Mutating a nanobody against a DUF6504 domain-containing protein

Target, a DUF6504 domain-containing protein from Bacillota: MRLVDRPISVAAPGGRPAAFTWRGRTLTVGAVLEVWADTGEWWRGEPEKIFYRLTAAGGLYELYFEPSSAGWHLYKVYD

Starting nanobody (VHH): QVQLQESGGGLVQAGGSLRLSCAASGSDFSENIMGWYRQAPGKQREFVAISMWDRDLTAGSVKGRFTISRDNAKNTVYLQMNSLEPEDTAVYYCNVQIGFINYWGQGTQVTVSA

The two are predicted to dock like this:
């Protein structure tokens, strides 16, 4: 497992990730395995981030949506 | 072409209420992430509320006072703002995510006087 925590582009119809870009390639999400909320900088009034553990291209990934930026991050890549 | 039209802003006294609307056009936006952000003069734009398919998210500073809702048949998202305070004064922007792209409205001014 590698911690990445880098901005990425995600297509999320219905708020559910369906595809994302990584290393110049678009990977299609196979299954979303878990969804959970986790704390950001709550002491500064920031909302929780929404994390997704999912499969894509035979791999396992964790993404999160960051409400403060209206953006997505690739959080972890699992081997 | 995606277009977002905000309305409902204005001047209100502290303790008052306003309801913002954002109508989206250009395609069917049902089930897209839609939300509200705001920017006060000299400050960075900040998150207010977002409507997702399985949950709504609300910034801690407005939780309990502001409520997001949506009408998917009209491609419209609303922000009900209650117990308004002078620090809520800002331009409020609508946001929708379609595909890989965030779209933003032109903004509507909300001014809360003491």
């Amino acid at each position: 497992m590698r911690l990445v925590d880098r901005p990425i582009s995600v297509a999320a119809p219905g708020g559910r990730p369906a595809a994302f870009t990584w290393r110049g390639r678009t990977l299609t999400v196979g299954a979303v395995l878990e969804v959970w909320a986790d704390t950001g900088e709550w002491w500064r009034g920031e909302p929780e981030k929404i994390f997704y553990r999912l499969t894509a291209a035979g791999g396992l990934y964790e993404l999160y949506f960051e409400p403060s930026s209206a953006g997505w991050h690739l959080y972890k890549v699992y081997d | 072409q995606v277009q977002l039209q905000e309305s409902g802003g204005g001047l209100v006294q502290a303790g008052g209420s306003l309801r913002l609307s954002c109508a989206a056009s250009g395609s069917d936006f049902s089930e897209n992430i839609m939300g509200w952000y705001r920017q006060a003069p000299g400050k960075q734009r900040e998150f207010v509320a977002i409507s997702m398919w399985d949950r709504d998210l609300t910034a801690g500073s407005v939780k309990g006072r502001f409520t997001i809702s949506r009408d998917n048949a009209k491609n419209t998202v609303y922000l009900q703002m209650n117990s308004l305070e002078p620090e809520d004064t800002a331009v409020y922007y609508c946001n929708v995510q379609i595909g890989f792209i965030n779209y933003w409205g032109q903004g509507t001014q909300v001014t809360v006087s003491a």

The site was a largely nonpolar surface built from the target's strands, bordered by a loop from Ala12 to Gly15 and a helical segment at Pro67 and Ser68. In the starting design, the nanobody's CDR1 lay against that loop, and CDR2 reached target Ile50, Phe65 and Pro67. CDR3 met the strands around target Val10, Phe20 and Trp72, while framework residues covered target Pro67 and Ala70.

All structures and binding outcomes here were computational estimates, and none was measured. Each mutant was made from the running best and compared with it. Mutations always refer to the nanobody, whose residues are numbered sequentially rather than by an antibody scheme.

1. Asn95→Lys, in CDR3, lowered predicted affinity sharply. Asn95 had only grazed target Ala70, and the mutant could not be placed on the target with confidence. Lysine is longer and positively charged, so it may have lacked both room and a partner beside this small nonpolar residue. The starting design remained the running best.

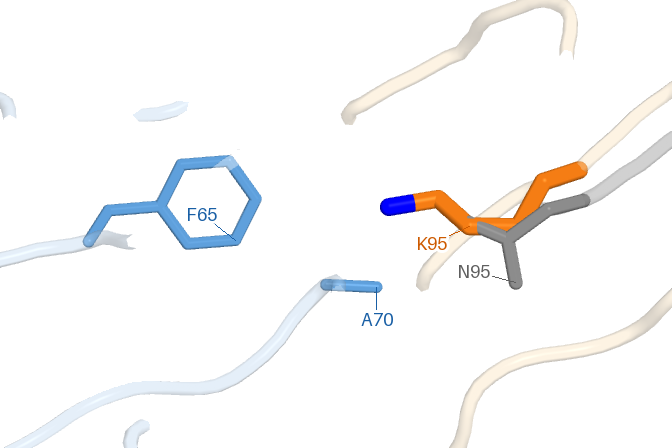
Asn95→Lys near target Phe65 and Ala70, with the old side chain in gray, the new one in orange and target residues in blue. Only one of the repeated predictions is pictured each time, with dashes for its possible hydrogen bonds; the text goes by what most predictions agree on, which may be fewer bonds.

2. With Arg55→Gly + Phe100→Leu, predicted affinity fell steeply, and no reliable binding arrangement emerged. Arg55, in CDR2, had brushed target Val35, Ala37 and Ile50. Phe100, in CDR3, had rested on target Ser9, Val10, Ala11, Ala19 and Phe20. Losing that broad ring seemed the likelier cause, but the pair could not separate the two effects. Neither mutation was kept.

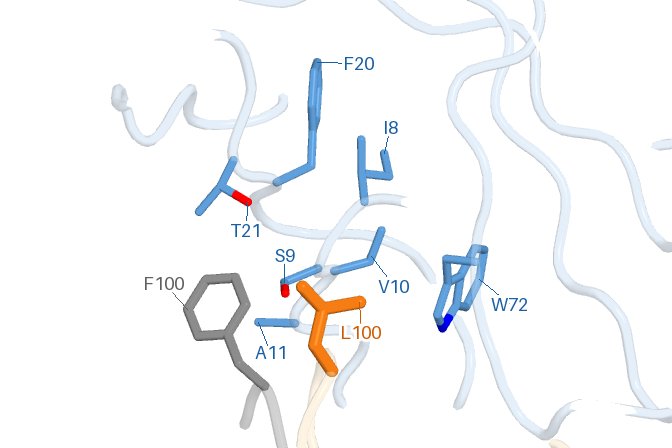
Phe100→Leu, with the mutant laid onto the earlier design's pose, near target Ser9, Val10, Ala11, Phe20 and Trp72.

3. Ile33→Trp, in CDR1, brought a large fall in predicted affinity. Ile33 had sat against target Gly15, whereas the mutant's position on the target was uncertain. A glycine lets a neighbor come right up to the backbone, and the much larger indole may not have fitted so close to the loop. Ile33 stayed.

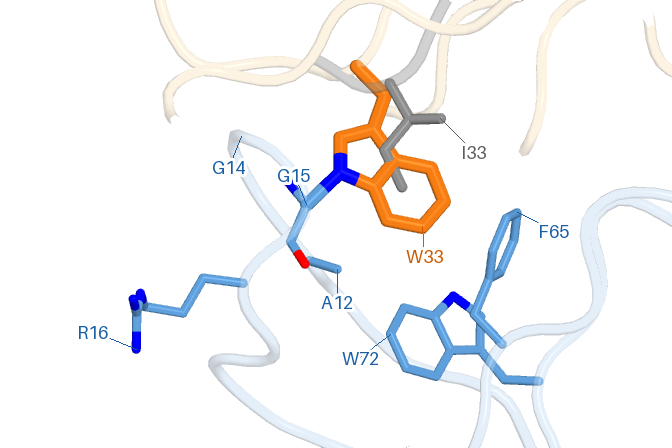
Ile33→Trp beside target Ala12, Gly14, Gly15, Arg16, Phe65 and Trp72.

4. For Thr58→Tyr + Phe100→Leu, predicted affinity dropped far below that of the running best, with no dependable model of the complex. Thr58, in CDR2, had made no consistent contact with the target. Two heavy losses now shared Leu100, which suggested that leucine covered the target's strands poorly, although the accompanying mutations could also have contributed. The pair was discarded.

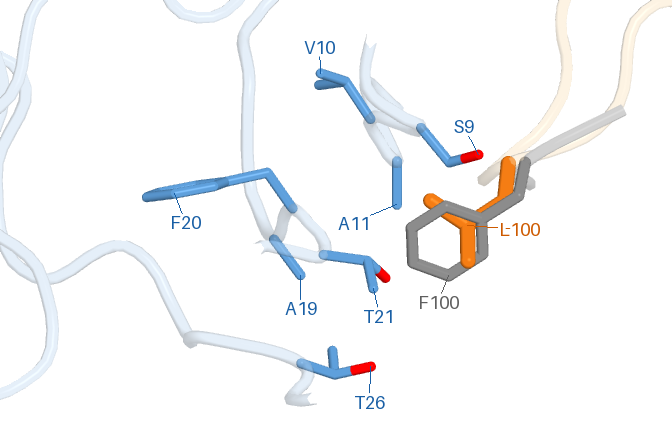
Phe100→Leu among target Ser9, Val10, Ala11, Ala19, Phe20, Thr21 and Thr26.

5. Arg55→Lys + Gly99→Trp cut predicted affinity heavily and left the binding mode unresolved. Lysine preserved the charge at CDR2 position 55. The CDR3 mutation was more drastic, since Gly99 had lightly touched target Val10, Ala11 and Ala12. Tryptophan could have crowded them or distorted the turn leading to the nanobody's Phe100, but it was not tested alone. Both original residues were retained.

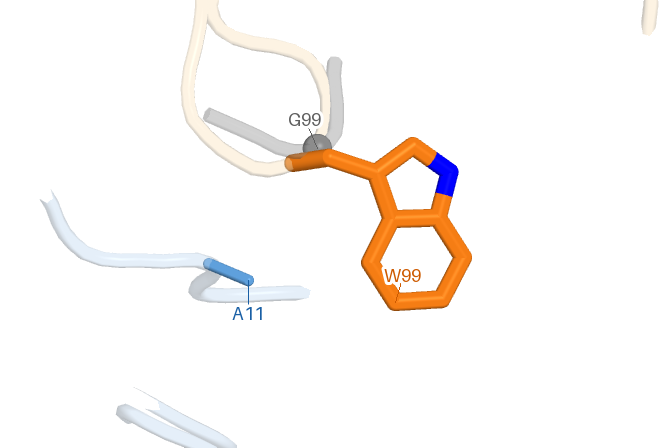
Gly99→Trp next to target Ala11.

6. Predicted affinity fell sharply with Phe100→Ile, and the mutant had no trustworthy placement. This single mutation isolated position 100. Isoleucine is hydrophobic but smaller and branched, so the patch around target Val10 and Phe20 apparently needed the size or flatness of the ring as well as its nonpolar character. Phe100 was kept.

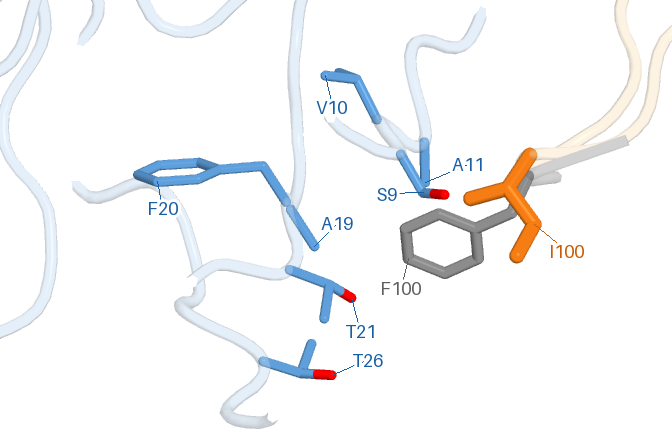
Phe100→Ile facing target Ser9, Val10, Ala11, Ala19, Phe20, Thr21 and Thr26.

7. Ile50→Asn, in CDR2, lowered predicted affinity. The nanobody's Ile50 had contacted target Phe65 and Pro67, while asparagine reached only Phe65. The lost contact may have mattered, or the polar amide may have been a poor neighbor for the aromatic ring, giving up water without gaining a hydrogen bond to the target. The running best was unchanged.

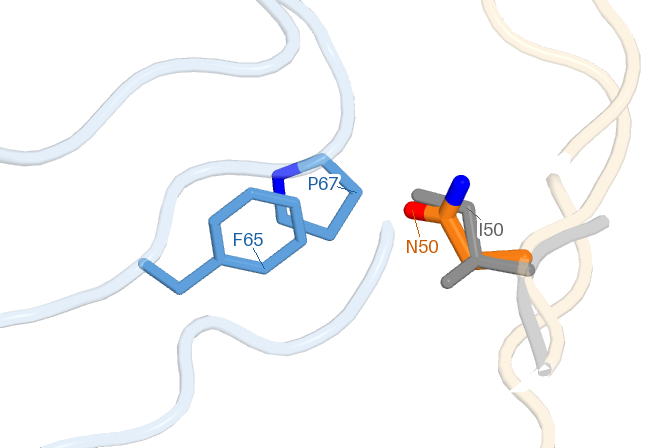
Ile50→Asn against target Phe65 and Pro67.

8. A steep fall in predicted affinity followed Leu57→Trp, in CDR2. Leu57 had leaned on target Ile50, a good pairing of two aliphatic side chains, and the tryptophan mutant could not be docked convincingly. The rigid double ring was probably too bulky for that space, so leucine stayed.

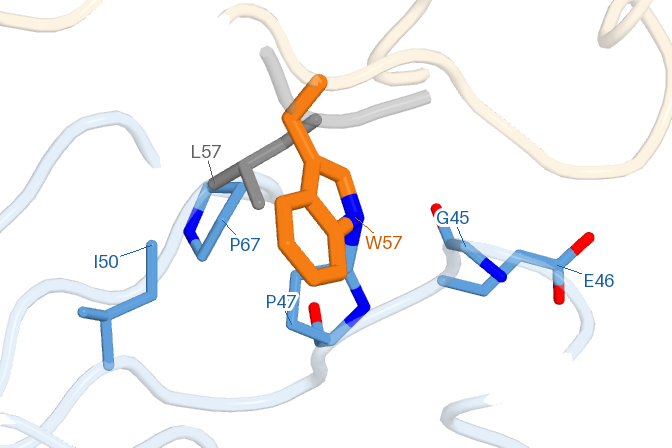
Leu57→Trp near target Gly45, Glu46, Pro47, Ile50 and Pro67.

9. Glu31→Asp + Ile101→Asn raised predicted affinity. In CDR1, Asp31 kept the backbone-to-backbone hydrogen bond that Glu31 had made with target Gly14. In CDR3, neither residue at position 101 touched the target consistently. The contacts therefore did not explain the gain, and neither mutation could be credited alone. This mutant became the running best.

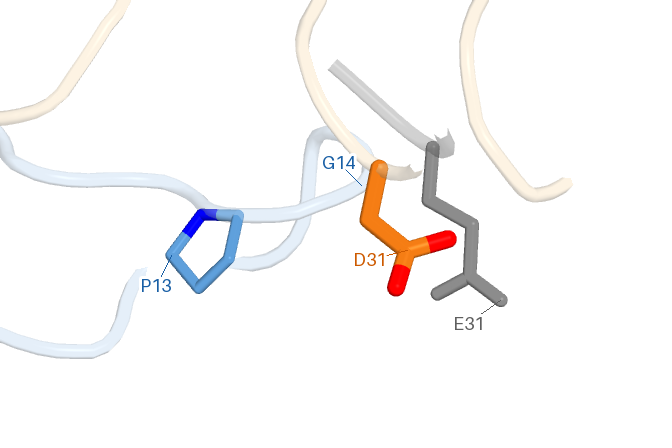
Glu31→Asp beside target Pro13 and Gly14.

10. With Asp31→Tyr + Trp53→Gly, predicted affinity rose. Tyr31 preserved the main-chain hydrogen bond to target Gly14. Trp53, in CDR2, had covered target Gly14, Gly15 and Arg16 and made its own backbone bond to Gly14, whereas Gly53 barely reached that residue. The gain thus came despite lost contact. Removing the indole may have let the loops settle together, though the tyrosine could also have helped. Both mutations were carried forward.

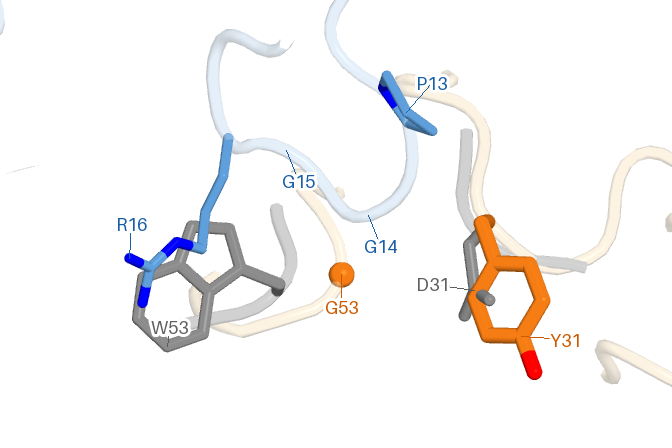
Asp31→Tyr + Trp53→Gly around target Pro13, Gly14, Gly15 and Arg16.

11. Tyr31→Phe left predicted affinity about level. The hydrogen bond to target Gly14 persisted, as expected for a bond between main-chain atoms. The tyrosine hydroxyl appeared to add little, and the running best kept Tyr31.

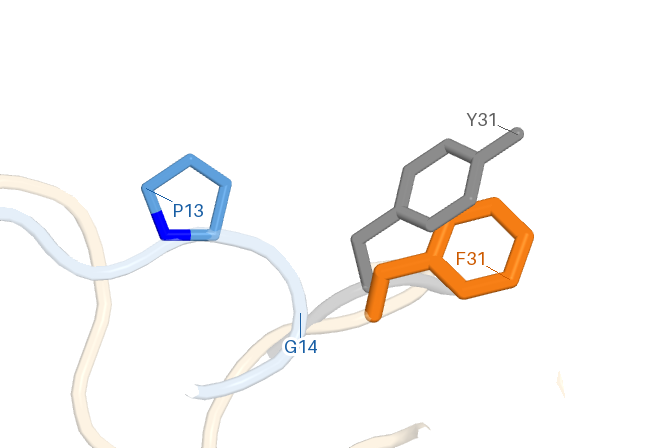
Tyr31→Phe next to target Pro13 and Gly14.

12. Phe100→Glu sent predicted affinity far down, and no credible complex was obtained. The mutation removed the ring from target Ser9, Val10, Ala11, Ala19 and Phe20 and offered a carboxylate instead. None of those residues could balance a negative charge, which probably added to the cost of losing the ring. It was not adopted.

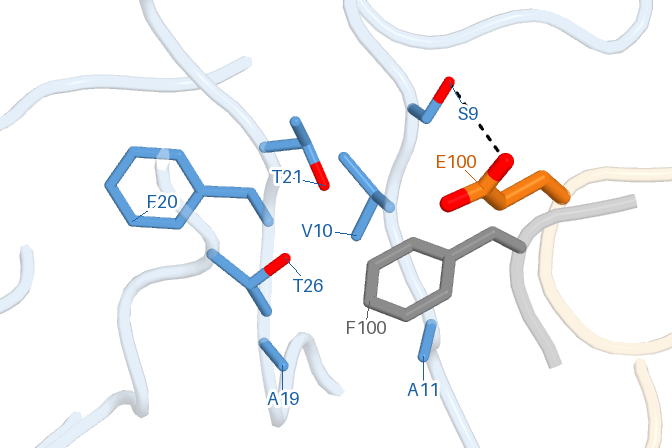
Phe100→Glu among target Ser9, Val10, Ala11, Ala19, Phe20, Thr21 and Thr26.

13. Predicted affinity rose with Ile50→Thr. Like asparagine earlier, threonine kept target Phe65 and lost Pro67, so that loss alone could not decide the outcome. Threonine retains a methyl group and isoleucine's branching near the backbone, and its smaller size may have let the nanobody reseat. Nanobody Tyr31 gained packing on target Gly14 and a backbone bond to Gly15, and nanobody Ile33 reached target Trp72. Meanwhile, nanobody Tyr37 and Gln97 lost hydrogen bonds to the backbone of target Ala70, and nanobody Met52 left target Ile50. Thr50 joined the running best.

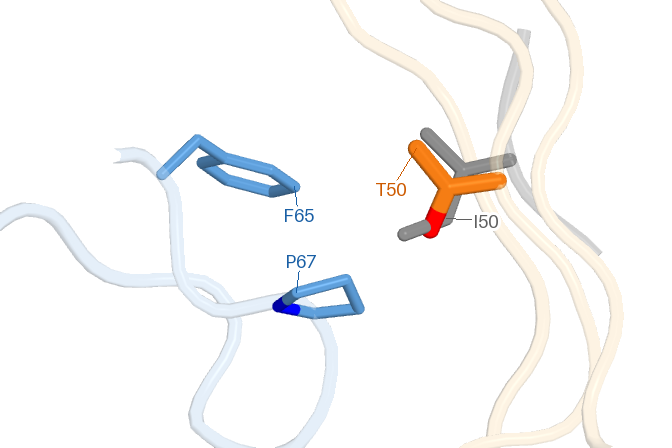
Ile50→Thr against target Phe65 and Pro67.

14. Tyr31→Asp made little difference to predicted affinity. Asp31 still lay on target Gly14 and kept the backbone bond to Gly15, but lost the one to Gly14. Elsewhere, nanobody Asp54 gained a salt bridge with target Arg16. These shifts may have offset each other. The result also hinted that the gain in mutant 10 owed more to Gly53, although Thr50 had since altered the setting. Tyr31 was retained.

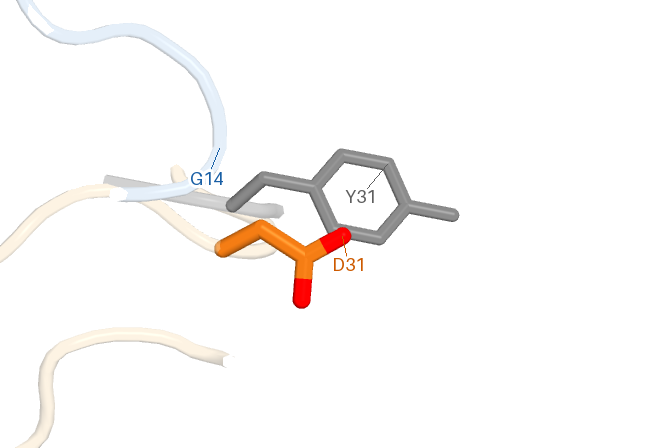
Tyr31→Asp beside target Gly14.

15. Leu57→Gln + Phe100→Tyr produced a large drop in predicted affinity, with no well-defined binding position. In the running best, Leu57 touched target Ile50 and Pro67, and the patch beneath Phe100 extended to target Thr21. Each mutation put a polar group into a mostly nonpolar contact, so either could have been responsible. Neither went forward.

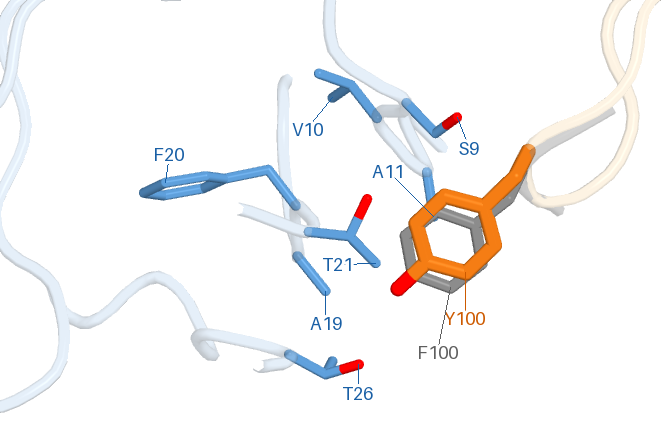
Phe100→Tyr facing target Ser9, Val10, Ala11, Ala19, Phe20, Thr21 and Thr26.

16. With Met52→Phe + Leu57→Val, both in CDR2, predicted affinity fell. Phe52 kept methionine's contact with target Phe65 and added target Ile50, while the shorter Val57 held target Ile50 but lost Pro67. Framework Phe47 also gained contact with target Ser68. The added contacts evidently did not compensate, perhaps because valine left a gap or the rigid ring fitted less well than flexible methionine. The pair was not kept.

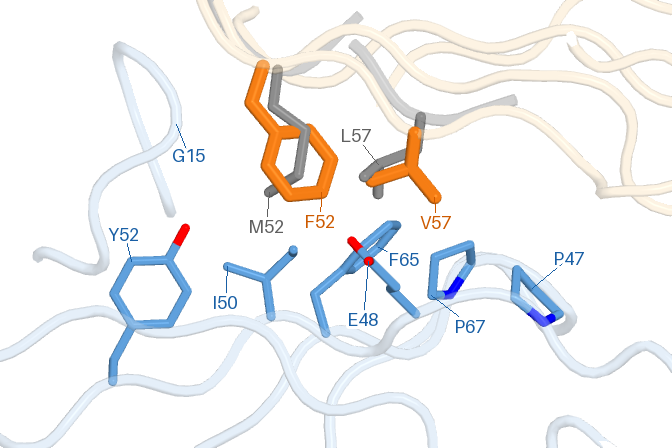
Met52→Phe + Leu57→Val near target Pro47, Ile50, Tyr52, Phe65 and Pro67.

The best design overall was mutant 13, which differed from the start by Glu31→Tyr + Ile50→Thr + Trp53→Gly + Ile101→Asn. Its predicted affinity was far higher than that of the starting nanobody, and its interface was modelled with moderate confidence.

Final nanobody: QVQLQESGGGLVQAGGSLRLSCAASGSDFSYNIMGWYRQAPGKQREFVATSMGDRDLTAGSVKGRFTISRDNAKNTVYLQMNSLEPEDTAVYYCNVQIGFNNYWGQGTQVTVSA

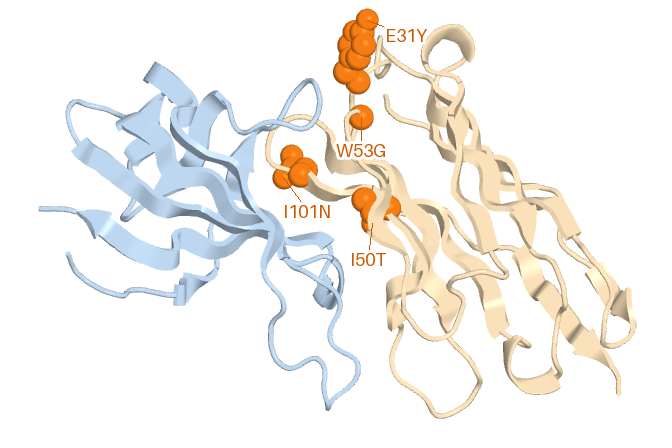
The whole final complex, with the target in pale blue, the nanobody in pale orange and the side chains that differ from the start as orange spheres.

Against this target, the predictions favored phenylalanine at nanobody position 100, spread over target Ser9 to Ala11 and Ala19 to Thr21. Isoleucine and glutamate were each very costly there, as were the pairs containing leucine or tyrosine. Around target Ile50, Phe65 and Pro67, the preferred CDR2 side chains were moderate in size and mostly nonpolar: Leu57, Met52 and a small, branched Thr50, which did better than isoleucine where asparagine did worse.

At the target's glycine loop, the models favored backbone hydrogen bonding from position 31, where tyrosine, phenylalanine and aspartate served about equally, alongside a compact Ile33 and, probably, a small residue at 53. The final model also held hydrogen bonds from nanobody Gln97 to target Val10 and Trp72, from Tyr37 to target Pro67 and from Asn102 to target Ala70. Framework Phe47 and Trp104 packed on target Pro67 and Ala70, respectively. None of these five positions was tested by mutation.

The predictions argued against tryptophan at nanobody positions 33 and 57, and less directly at 99, and against lysine at 95. Overall, they favored keeping one well-fitted aromatic ring on the target's strands and avoiding added bulk or unpaired charge in the close contacts around it.